# Mutating a nanobody against KWG Leptospira from Moraxella

The target was the Moraxella protein KWG Leptospira: MKIRISLNGEWRQLKKDGKYGVINKTGKVLIPFEYDSYLFPIAKGIFMIEVNGKYGAISDDGRVLIPIQYDFISEFYHDVAKVELNGETFYIDKQGNRLP

The starting nanobody, numbered sequentially along its chain, was: QVQLQESGGGLVQPGGSLRLSCAASGRLSNIYWMSWFRQAPGKEREFVAVAFKLEGNTFYADSVQGRFTVSRDDAKNTVYLQMNSLKPEDTAVYYCAIVADGPDGLAKRYWGQGTQVTVSS

In silico complex, binder last:
């Protein structure tokens, strides 16, 4: 099954064999088809990823920036995102470092 | 508690337009995402459109890009879907969904009950 989602015409999100991934406009796979839900863009070049109800973040070059571990991750605003883990909330940067 | 109420569905001819609304009520803070999904008979629920809180960003499924417009009114906790140039393949139950902080301060996804859109001559 194929689901296409376009963001400003620059790349496309597809679903293949029940998993989501991202290709660029030339068809090159940017993010492998390994994720359980739609990859929301949460910053420029950064997508939210989800496996088994846990969340992380991956760059558009396919590198995982924030390991999948959180119950929730917000979009980034001024390079900071809110995350939840086991009923607690705190903030992280784009490299996954916890902030005060 | 938190409830989502969709409205605006109905029967329309191909090429026609409909405007869906979804109002969120209850104890909510920080509505991060307001979105629309749809489910046709015998198919999986699929993403249609989302309006983010920050920067006013919107994103659309490729199948509706250019025909549908999502918007949100944060003062009314309401998301809208303007559907133009409707086609028979747009026939589905349309669901709103939000991701917001609930009464306990933790983010949760809330779903509406759905509104039927039927595009038929």
């Amino acid at each position: 099954m194929k689901i296409r989602i376009s963001l400003n015409g620059e790349w496309r999100q597809l679903k293949k064999d029940g998993k989501y991934g991202v290709i660029n406009k030339t068809g090159k796979v940017l993010i492998p088809f390994e994720y359980d839900s739609y990859l929301f863009p949460i910053a420029k070049g950064i997508f939210m990823i989800e496996v088994n109800g846990k969340y992380g973040a991956i760059s558009d070059d396919g590198r995982v920036l924030i390991p999948i571990q959180y119950d929730f991750i917000s979009e980034f605003y001024h390079d900071v995102a809110k995350v939840e883990l086991n009923g607690e909330t705190f903030y992280i940067d784009k490299q996954g470092n916890r902030l005060p | 508690q938190v409830q989502l109420q969709e409205s605006g569905g109905g029967l329309v001819q191909p090429g026609g337009s409909l405007r869906l609304s979804c109002a969120a009520s209850g104890r909510l803070s920080n509505i991060y995402w307001m979105s629309w999904f749809r489910q046709a008979p015998g198919k999986e629920r699929e993403f249609v459109a989302v309006a983010f809180k920050l920067e006013g960003n919107t994103f659309y499924a490729d199948s509706v890009q250019g025909r549908f417009t999502v918007s949100r009114d944060d003062a009314k906790n309401t998301v809208y879907l303007q559907m133009n140039s409707l086609k028979p393949e747009d026939t589905a139950v349309y669901y709103c969904a939000i991701v917001a902080d609930g009464p306990d301060g933790l983010a949760k996804r809330y779903w509406g009950q759905g509104t039927q859109v039927t595009v038929s001559s």

All structures and binding outcomes described here were computed rather than measured.

1. With Leu54 to Ile in the binder's CDR2, the complex was predicted to be more stable. Leucine had rested against target Tyr77, and isoleucine reached target Glu75 as well, perhaps because it branches closer to the backbone. The binder also shifted, drawing its framework residues Phe47 and Asp62 away from target Ile5 and Arg4, respectively. This candidate became the template, the design on which further mutations were made.

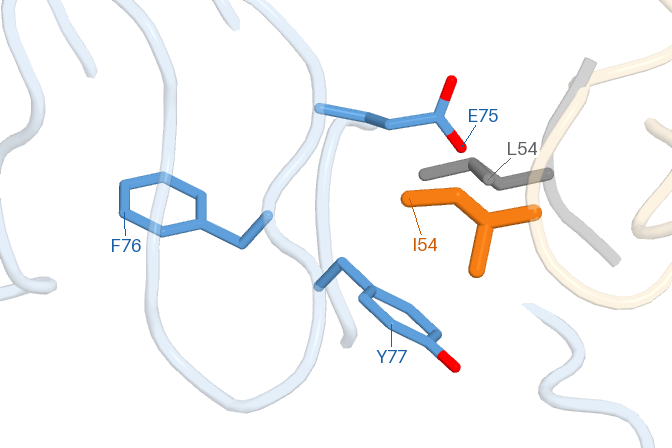
Binder Leu54 to Ile, with the old side chain in gray, the new one in orange, and target Glu75, Phe76 and Tyr77 in blue. Each close-up shows one of several predicted models, with close polar atoms joined by dashes; the discussion ignores those that don't recur across predictions.

2. The binder bearing Ile54 to Ser and Asn57 to Ser in CDR2, with Leu106 to Arg in CDR3, was predicted to engage the target far less tightly than the template did. Ser54 stayed against target Tyr77 but exchanged packing on target Glu75 for a backbone hydrogen bond. Ser57 lost asparagine's hydrogen bond and packing with target Ile3, while Arg106 kept leucine's partners, target Glu84 and Gly87. Lost packing may have contributed, though no mutation was isolated.

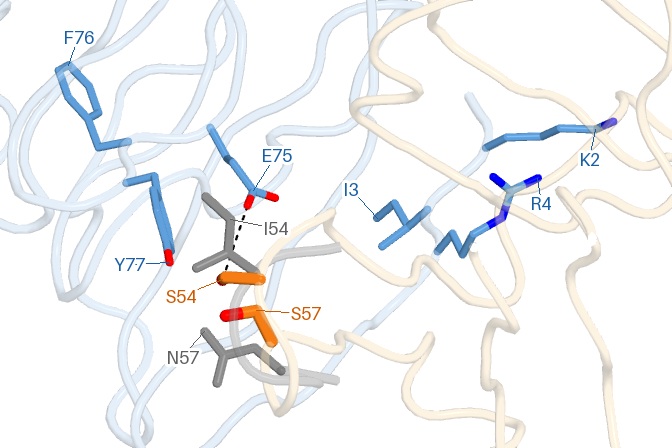
Binder Ile54 to Ser and Asn57 to Ser, near target Ile3, Glu75 and Tyr77.

3. For the candidate combining Val50 to Pro and Phe52 to Ile, both in CDR2, predicted affinity decreased sharply. Val50 had leaned on target Phe40, and Phe52 on target Pro41 and Glu75. The mutant could not be placed reliably, so its contacts were unknown. Proline may have distorted the backbone, or isoleucine may have failed to cover the surface beneath the aromatic ring.

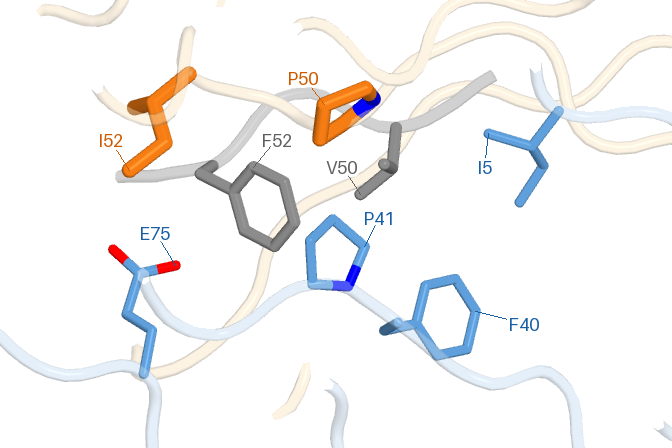
Binder Val50 to Pro and Phe52 to Ile, near target Phe40, Pro41 and Glu75.

4. Once the binder acquired Tyr32 to Asn in CDR1, Phe52 to Arg and Leu106 to Ile, the complex was expected to be much less stable. Tyr32 had lain against target Phe72 and Ser74 and hydrogen-bonded to target Lys82. No dependable binding geometry emerged. Replacing aromatic rings with polar groups in both CDR1 and CDR2 plausibly removed important packing.

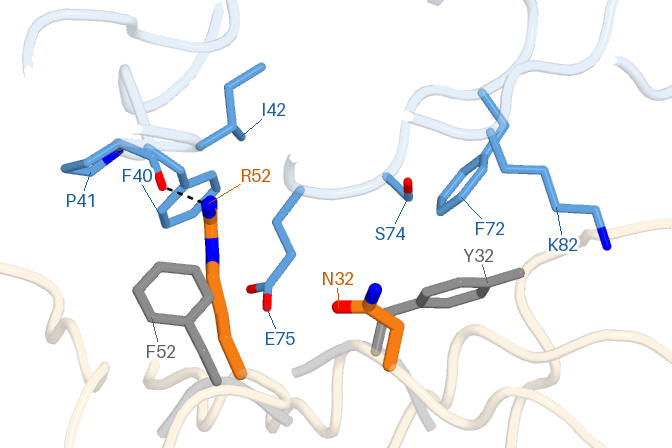
Binder Tyr32 to Asn and Phe52 to Arg, with target Pro41, Phe72, Glu75 and Lys82.

5. Carrying Ile54 to Leu and Leu106 to Arg, the binder was modelled as holding the target far more loosely than the template did. Ile54 had touched target Glu75 and Tyr77, and Leu106 target Glu84 and Gly87, but the new arrangement was too uncertain to interpret. Since Leu54 merely restored the starting residue, suspicion fell mainly on arginine, despite the acidic target residue nearby.

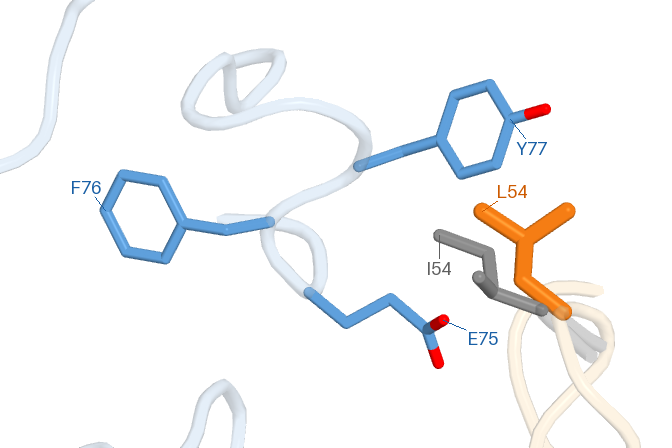
Binder Ile54 to Leu, beside target Glu75, Phe76 and Tyr77.

6. With Ala107 to Lys in CDR3, computed affinity fell steeply. Alanine had sat against target Phe72 while its backbone hydrogen-bonded to target Glu84, and the lysine candidate found no convincing fit. A long, charged side chain probably lacked room where the binder's backbone approached the target so closely.

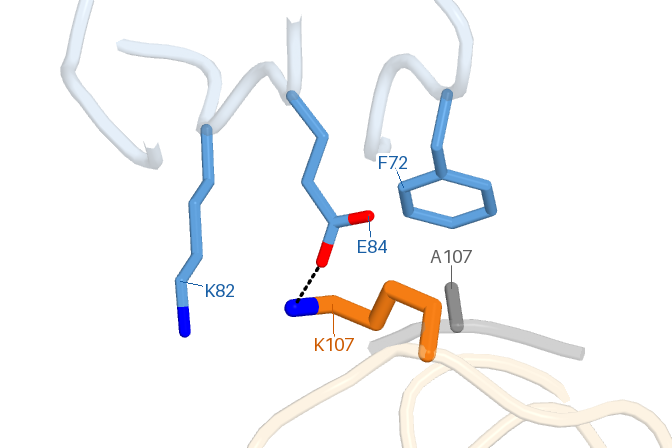
Binder Ala107 to Lys, among target Phe72, Lys82 and Glu84.

7. When the binder took on Glu55 to Leu in CDR2, the complex was predicted to be less stable. Glutamate had only grazed target Met1 and Lys2, and leucine made no lasting contact, although binder Asp62 gained packing and a backbone hydrogen bond with target Arg4. These contacts did not readily explain the loss. One possibility was that leucine left a hydrophobic group exposed.

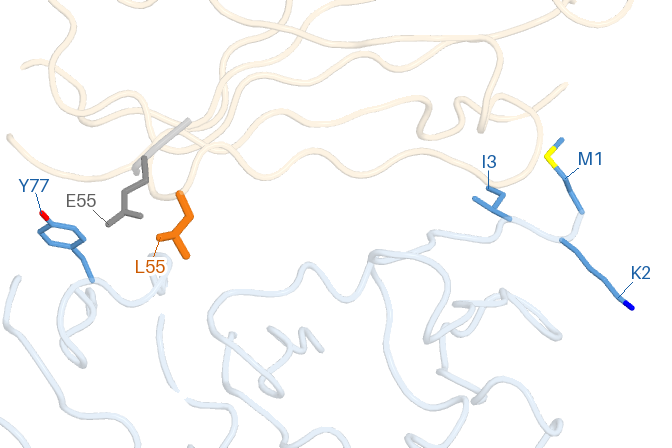
Binder Glu55 to Leu, with target Met1, Lys2, Ile3 and Tyr77.

8. The binder bearing Ile54 to Phe in CDR2 and Arg109 to Lys in CDR3 was predicted to engage the target more tightly than the template did. Phe54 kept the packing on target Glu75 and Tyr77, and both its backbone and that of binder Lys53 now hydrogen-bonded to Glu75. Binder Tyr32 and Asp62 also settled against target Lys82 and Arg4, respectively. Neither residue at position 109 made sustained contact, which suggested, without proving, that the ring had helped seat CDR2. Both mutations entered the template.

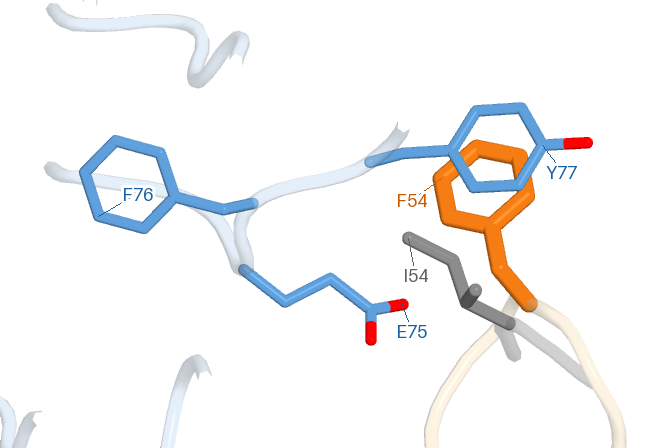
Binder Ile54 to Phe, beside target Glu75, Phe76 and Tyr77.

9. The candidate with Tyr32 to Ser and Phe52 to Ile showed a large drop in predicted affinity. In the template, Tyr32 had covered target Phe72, Ser74 and Lys82, and Phe52 had covered target Phe40, Pro41 and Glu75. No trustworthy complex was obtained with the smaller side chains. As in candidate 4, losing both rings seemed costly, though their shares could not be separated.

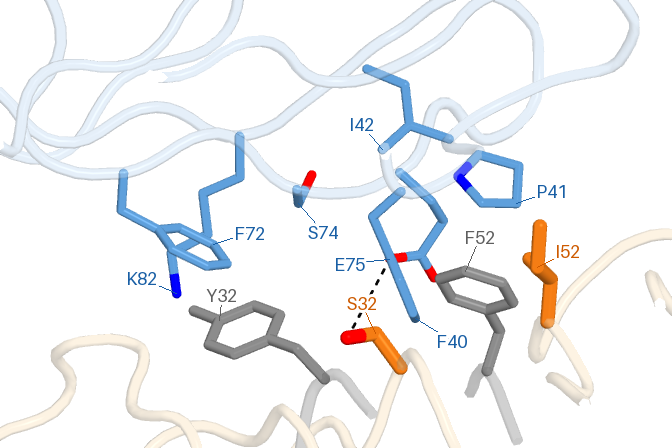
Binder Tyr32 to Ser and Phe52 to Ile, with target Phe40, Pro41, Phe72 and Lys82.

10. With Trp33 to Arg in CDR1, the modelled complex became less stable. Tryptophan had spanned target Phe40, Met48, Phe72 and Ser74, whereas arginine retained only Met48. Binder Phe54 also lost its backbone hydrogen bond, and binder Tyr32 and Asp62 stopped packing against target Lys82 and Ile5, respectively. In this setting, arginine apparently gave up a largely hydrophobic patch without gaining a polar partner.

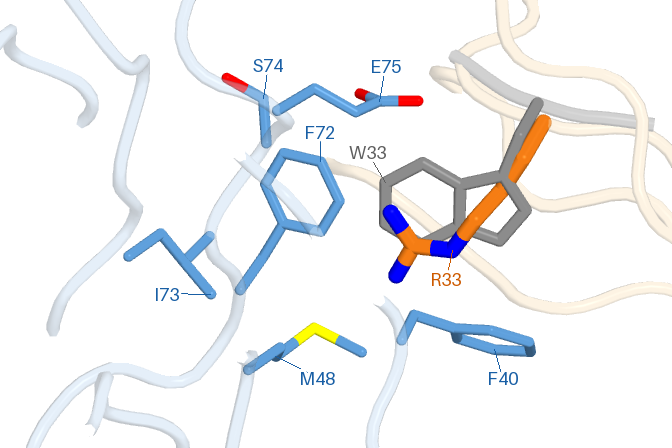
Binder Trp33 to Arg, facing target Phe40, Met48, Phe72 and Ser74.

11. A binder with Asn30 to Tyr in CDR1, Phe54 to Arg and Leu106 to Val was expected to bind much more weakly than the template. Position 30 remained at the fringe of the interface. Arg54 lay against target Glu75 and Tyr77 without forming a salt bridge, and binder Lys53 lost its backbone bond to Glu75. The shorter Val106 only brushed target Glu84 and no longer reached Gly87. Both CDR2 and CDR3 may therefore have loosened.

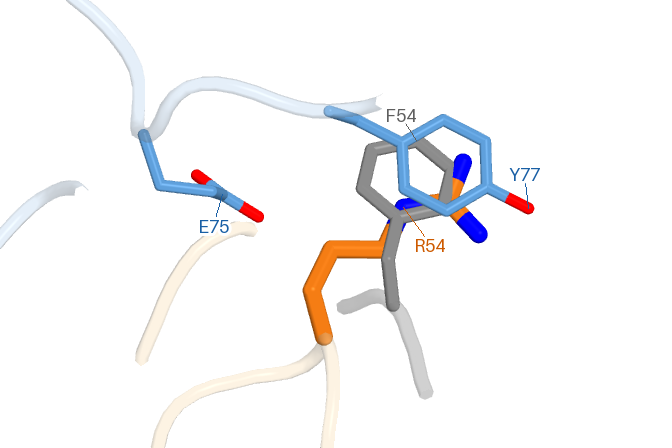
Binder Phe54 to Arg, beside target Glu75 and Tyr77.

12. The Glu55 to Thr candidate's predicted affinity was roughly maintained. In this template, glutamate had rested on target Tyr77. Threonine instead nestled against target Glu75, hydrogen-bonding to it through both backbone and side chain, while binder Lys53 lost its own bond to that residue. The gains and losses appeared to cancel, and the mutation was not retained.

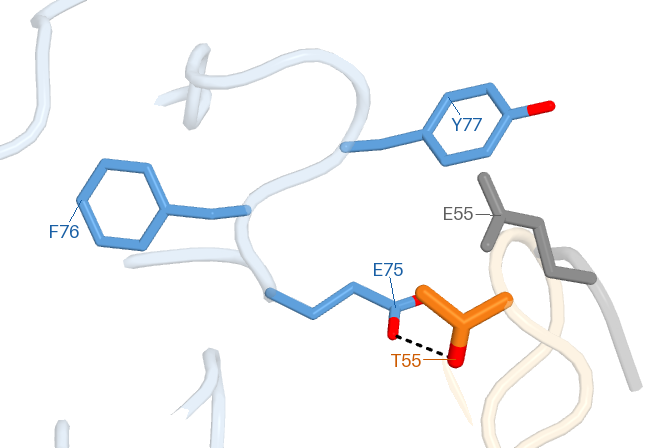
Binder Glu55 to Thr, near target Glu75, Phe76 and Tyr77.

13. After Trp33 to Tyr, Phe54 to Val and Asn57 to Arg, the complex was computed to be about as stable as before. Tyr33 gave up target Phe40, Met48 and Phe72, stayed on Ser74, and hydrogen-bonded to the target backbone at Ile73 and Glu75. Val54 preserved phenylalanine's contacts, and Arg57 turned a glancing contact with target Glu75 into a salt bridge. Polar bonds may have compensated for the lost packing. The template was unchanged.

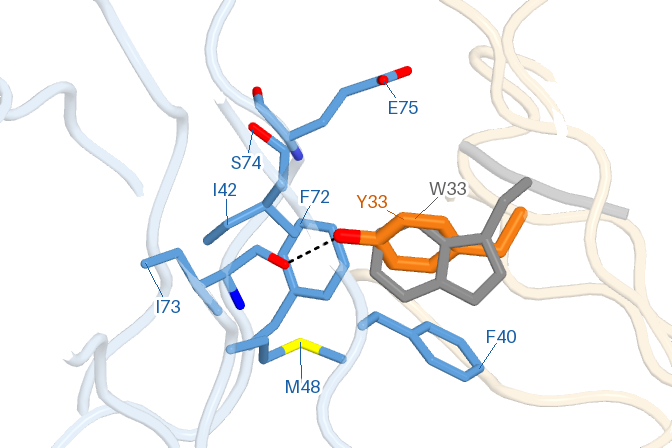
Binder Trp33 to Tyr, with target Phe40, Met48, Ile73, Ser74 and Glu75.

14. The binder bearing Leu106 to Phe was predicted to engage the target less tightly than the template did. Phenylalanine met target Glu84 and Gly87 just as leucine had, so the contacts did not account for the difference. The rigid ring may have fitted less comfortably with the binder in this orientation.

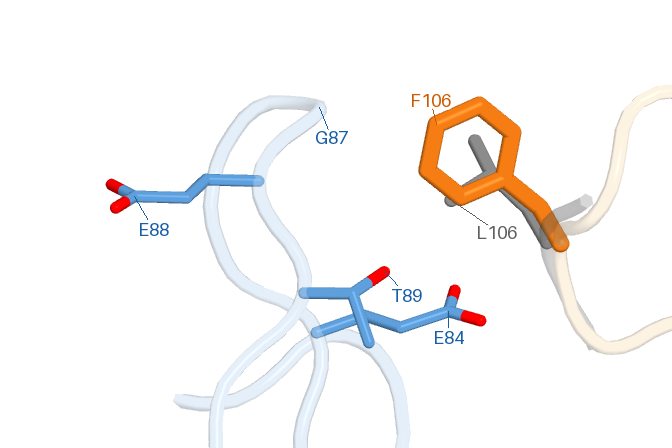
Binder Leu106 to Phe, near target Glu84, Gly87 and Thr89.

15. With Tyr32 to Asp, Phe52 to Val and, in CDR2, Phe59 to Tyr, expected affinity decreased greatly. Phe59 had adjoined target Pro41, but the mutant's position was too doubtful to show what tyrosine did there. The rings at binder positions 32 and 52 were again missing, and aspartate would have brought a charge close to hydrophobic target Phe72. Either could have contributed.

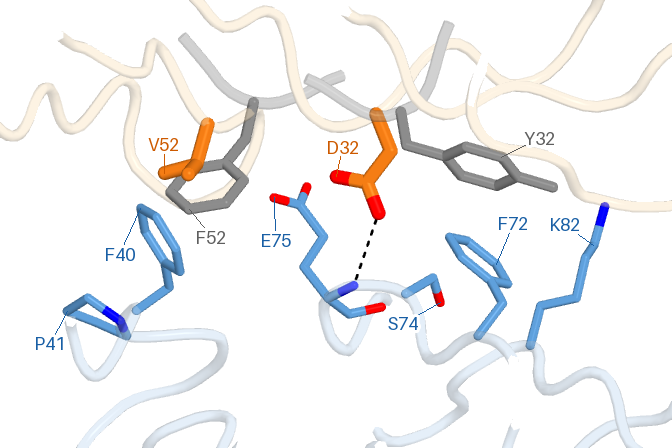
Binder Tyr32 to Asp and Phe52 to Val, with target Phe40, Pro41, Phe72 and Lys82.

16. Given Phe54 to Pro, Phe59 to Ser and Leu106 to Gly, the binder was predicted to form a far less stable complex. The old side chains had covered separate parts of the target: Glu75 and Tyr77, Pro41, and Glu84 and Gly87, respectively. No clear binding mode remained. Stripping so much nonpolar surface was a likely cause, and proline and glycine could also have altered the loops' shapes.

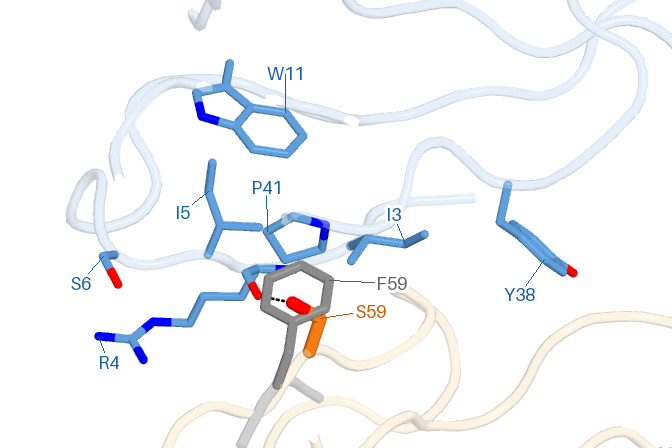
Binder Phe59 to Ser, near target Ile5, Trp11, Tyr38 and Pro41.

17. Carrying Phe59 to Leu and Leu106 to Phe, the binder was modelled as gripping the target less firmly than the template did. Leu59 left target Pro41 for Ile5 and Leu7, while Phe106 added target Thr89 to Glu84 and Gly87. Elsewhere, binder Phe54 lost its backbone hydrogen bond, and binder Tyr32 and Asp62 lost packing, as in candidate 10. Those distant losses may have outweighed the local gains.

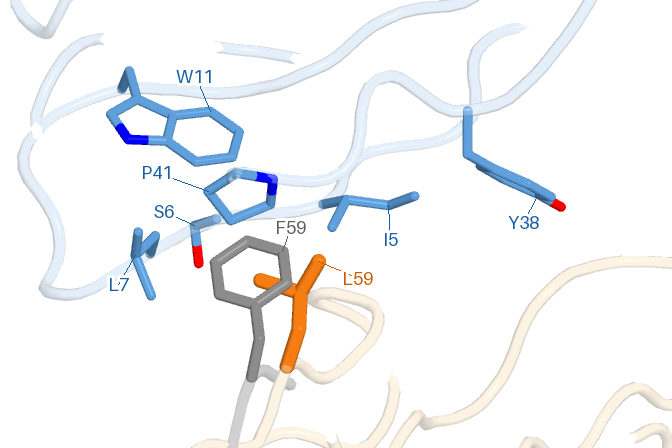
Binder Phe59 to Leu, near target Ile5, Leu7, Trp11 and Pro41.

18. The candidate combining Asn30 to Asp, Glu55 to Phe and Leu106 to Ile had much lower predicted affinity. Asp30 lost a faint contact with target Lys82, Phe55 left target Tyr77 and merely skimmed Phe76, and Ile106 kept target Glu84 but not Gly87. Packing by binder Tyr32 and Asp62 also diminished. The decline probably reflected several small losses together.

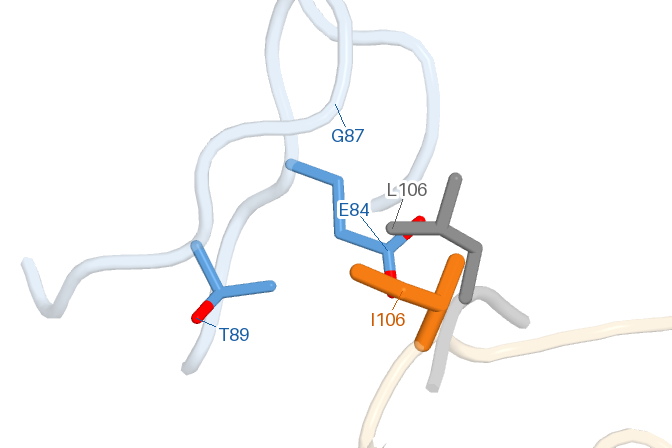
Binder Leu106 to Ile, beside target Glu84, Gly87 and Thr89.

19. When the binder acquired Trp33 to Arg, Glu55 to Thr and Leu106 to Phe, the complex was predicted to be more stable. Arg33 again kept only target Met48 from tryptophan's packing, but now also hydrogen-bonded to the backbone of target Ile73. Thr55 left target Tyr77 to bond with Glu75, and Phe106 retained leucine's partners. The binder shifted, bringing its Phe52 onto target Ile42 and moving its Asp62 from target Arg4 to Leu14 and a salt bridge with Arg12. Binder Glu44 lost its salt bridge to target Lys15, and binder Lys53 its bond to target Glu75. None of these mutations had helped alone, so the gain seemed to depend on their combination, perhaps through the new orientation. All were kept.

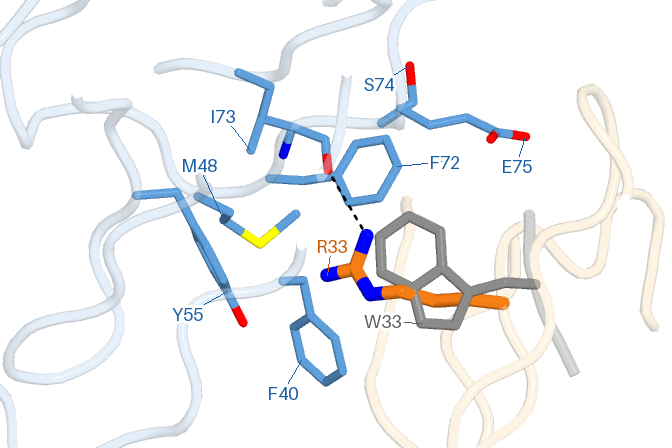
Binder Trp33 to Arg, with target Phe40, Met48, Phe72 and Ile73.

Candidate 19 was the best design overall and was predicted to bind far better than the starting nanobody. It carried Trp33 to Arg, Leu54 to Phe, Glu55 to Thr, Leu106 to Phe and Arg109 to Lys, and in its modelled complex Lys109 formed a salt bridge with target Glu50.

Its sequence was: QVQLQESGGGLVQPGGSLRLSCAASGRLSNIYRMSWFRQAPGKEREFVAVAFKFTGNTFYADSVQGRFTVSRDDAKNTVYLQMNSLKPEDTAVYYCAIVADGPDGFAKKYWGQGTQVTVSS

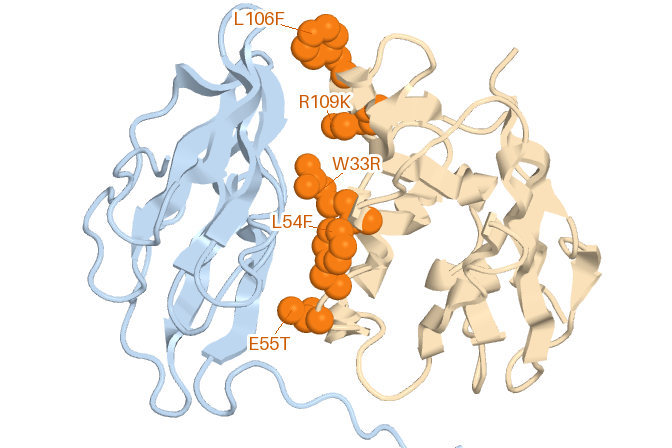
The whole final complex, with the target in pale blue, the binder in pale orange, and side chains that differ from the start as orange spheres.

Against this target, the predictions favored nonpolar cover for two regions. Binder Phe47, Phe52 and Phe59 lay around target Phe40 and Pro41, while binder Tyr32, Val99 and the small Ala107 gathered on target Phe72. Polar bonds bordered that packing: binder Tyr32 and Asp101 held target Lys82, the backbone of binder Ala107 held target Glu84, and binder Asp62 and Lys109 paired with opposite charges. Several of these positions were never mutated, so their importance was inferred from contacts alone.

Along target Ile73 to Tyr77, the predictions favored a hydrophobic residue such as Phe at binder position 54, supported by hydrogen bonds to target Glu75. Position 33 appeared to need either broad packing or a hydrogen bond to the target backbone. Position 55 accepted small, polar Thr, whereas candidates with Leu or Phe there fared worse. Position 106 suited Leu, or Phe when accompanied by Arg33 and Thr55.

The predictions argued against Lys at position 107 and against giving up the rings of Tyr32 and Phe52, although those rings were only replaced alongside other mutations. The same caution applied to Arg, Ile, Val and Gly at position 106, which appeared only in poorly performing combinations. They also discouraged introducing Arg33 or Phe106 alone, favoring them only together and with Thr55.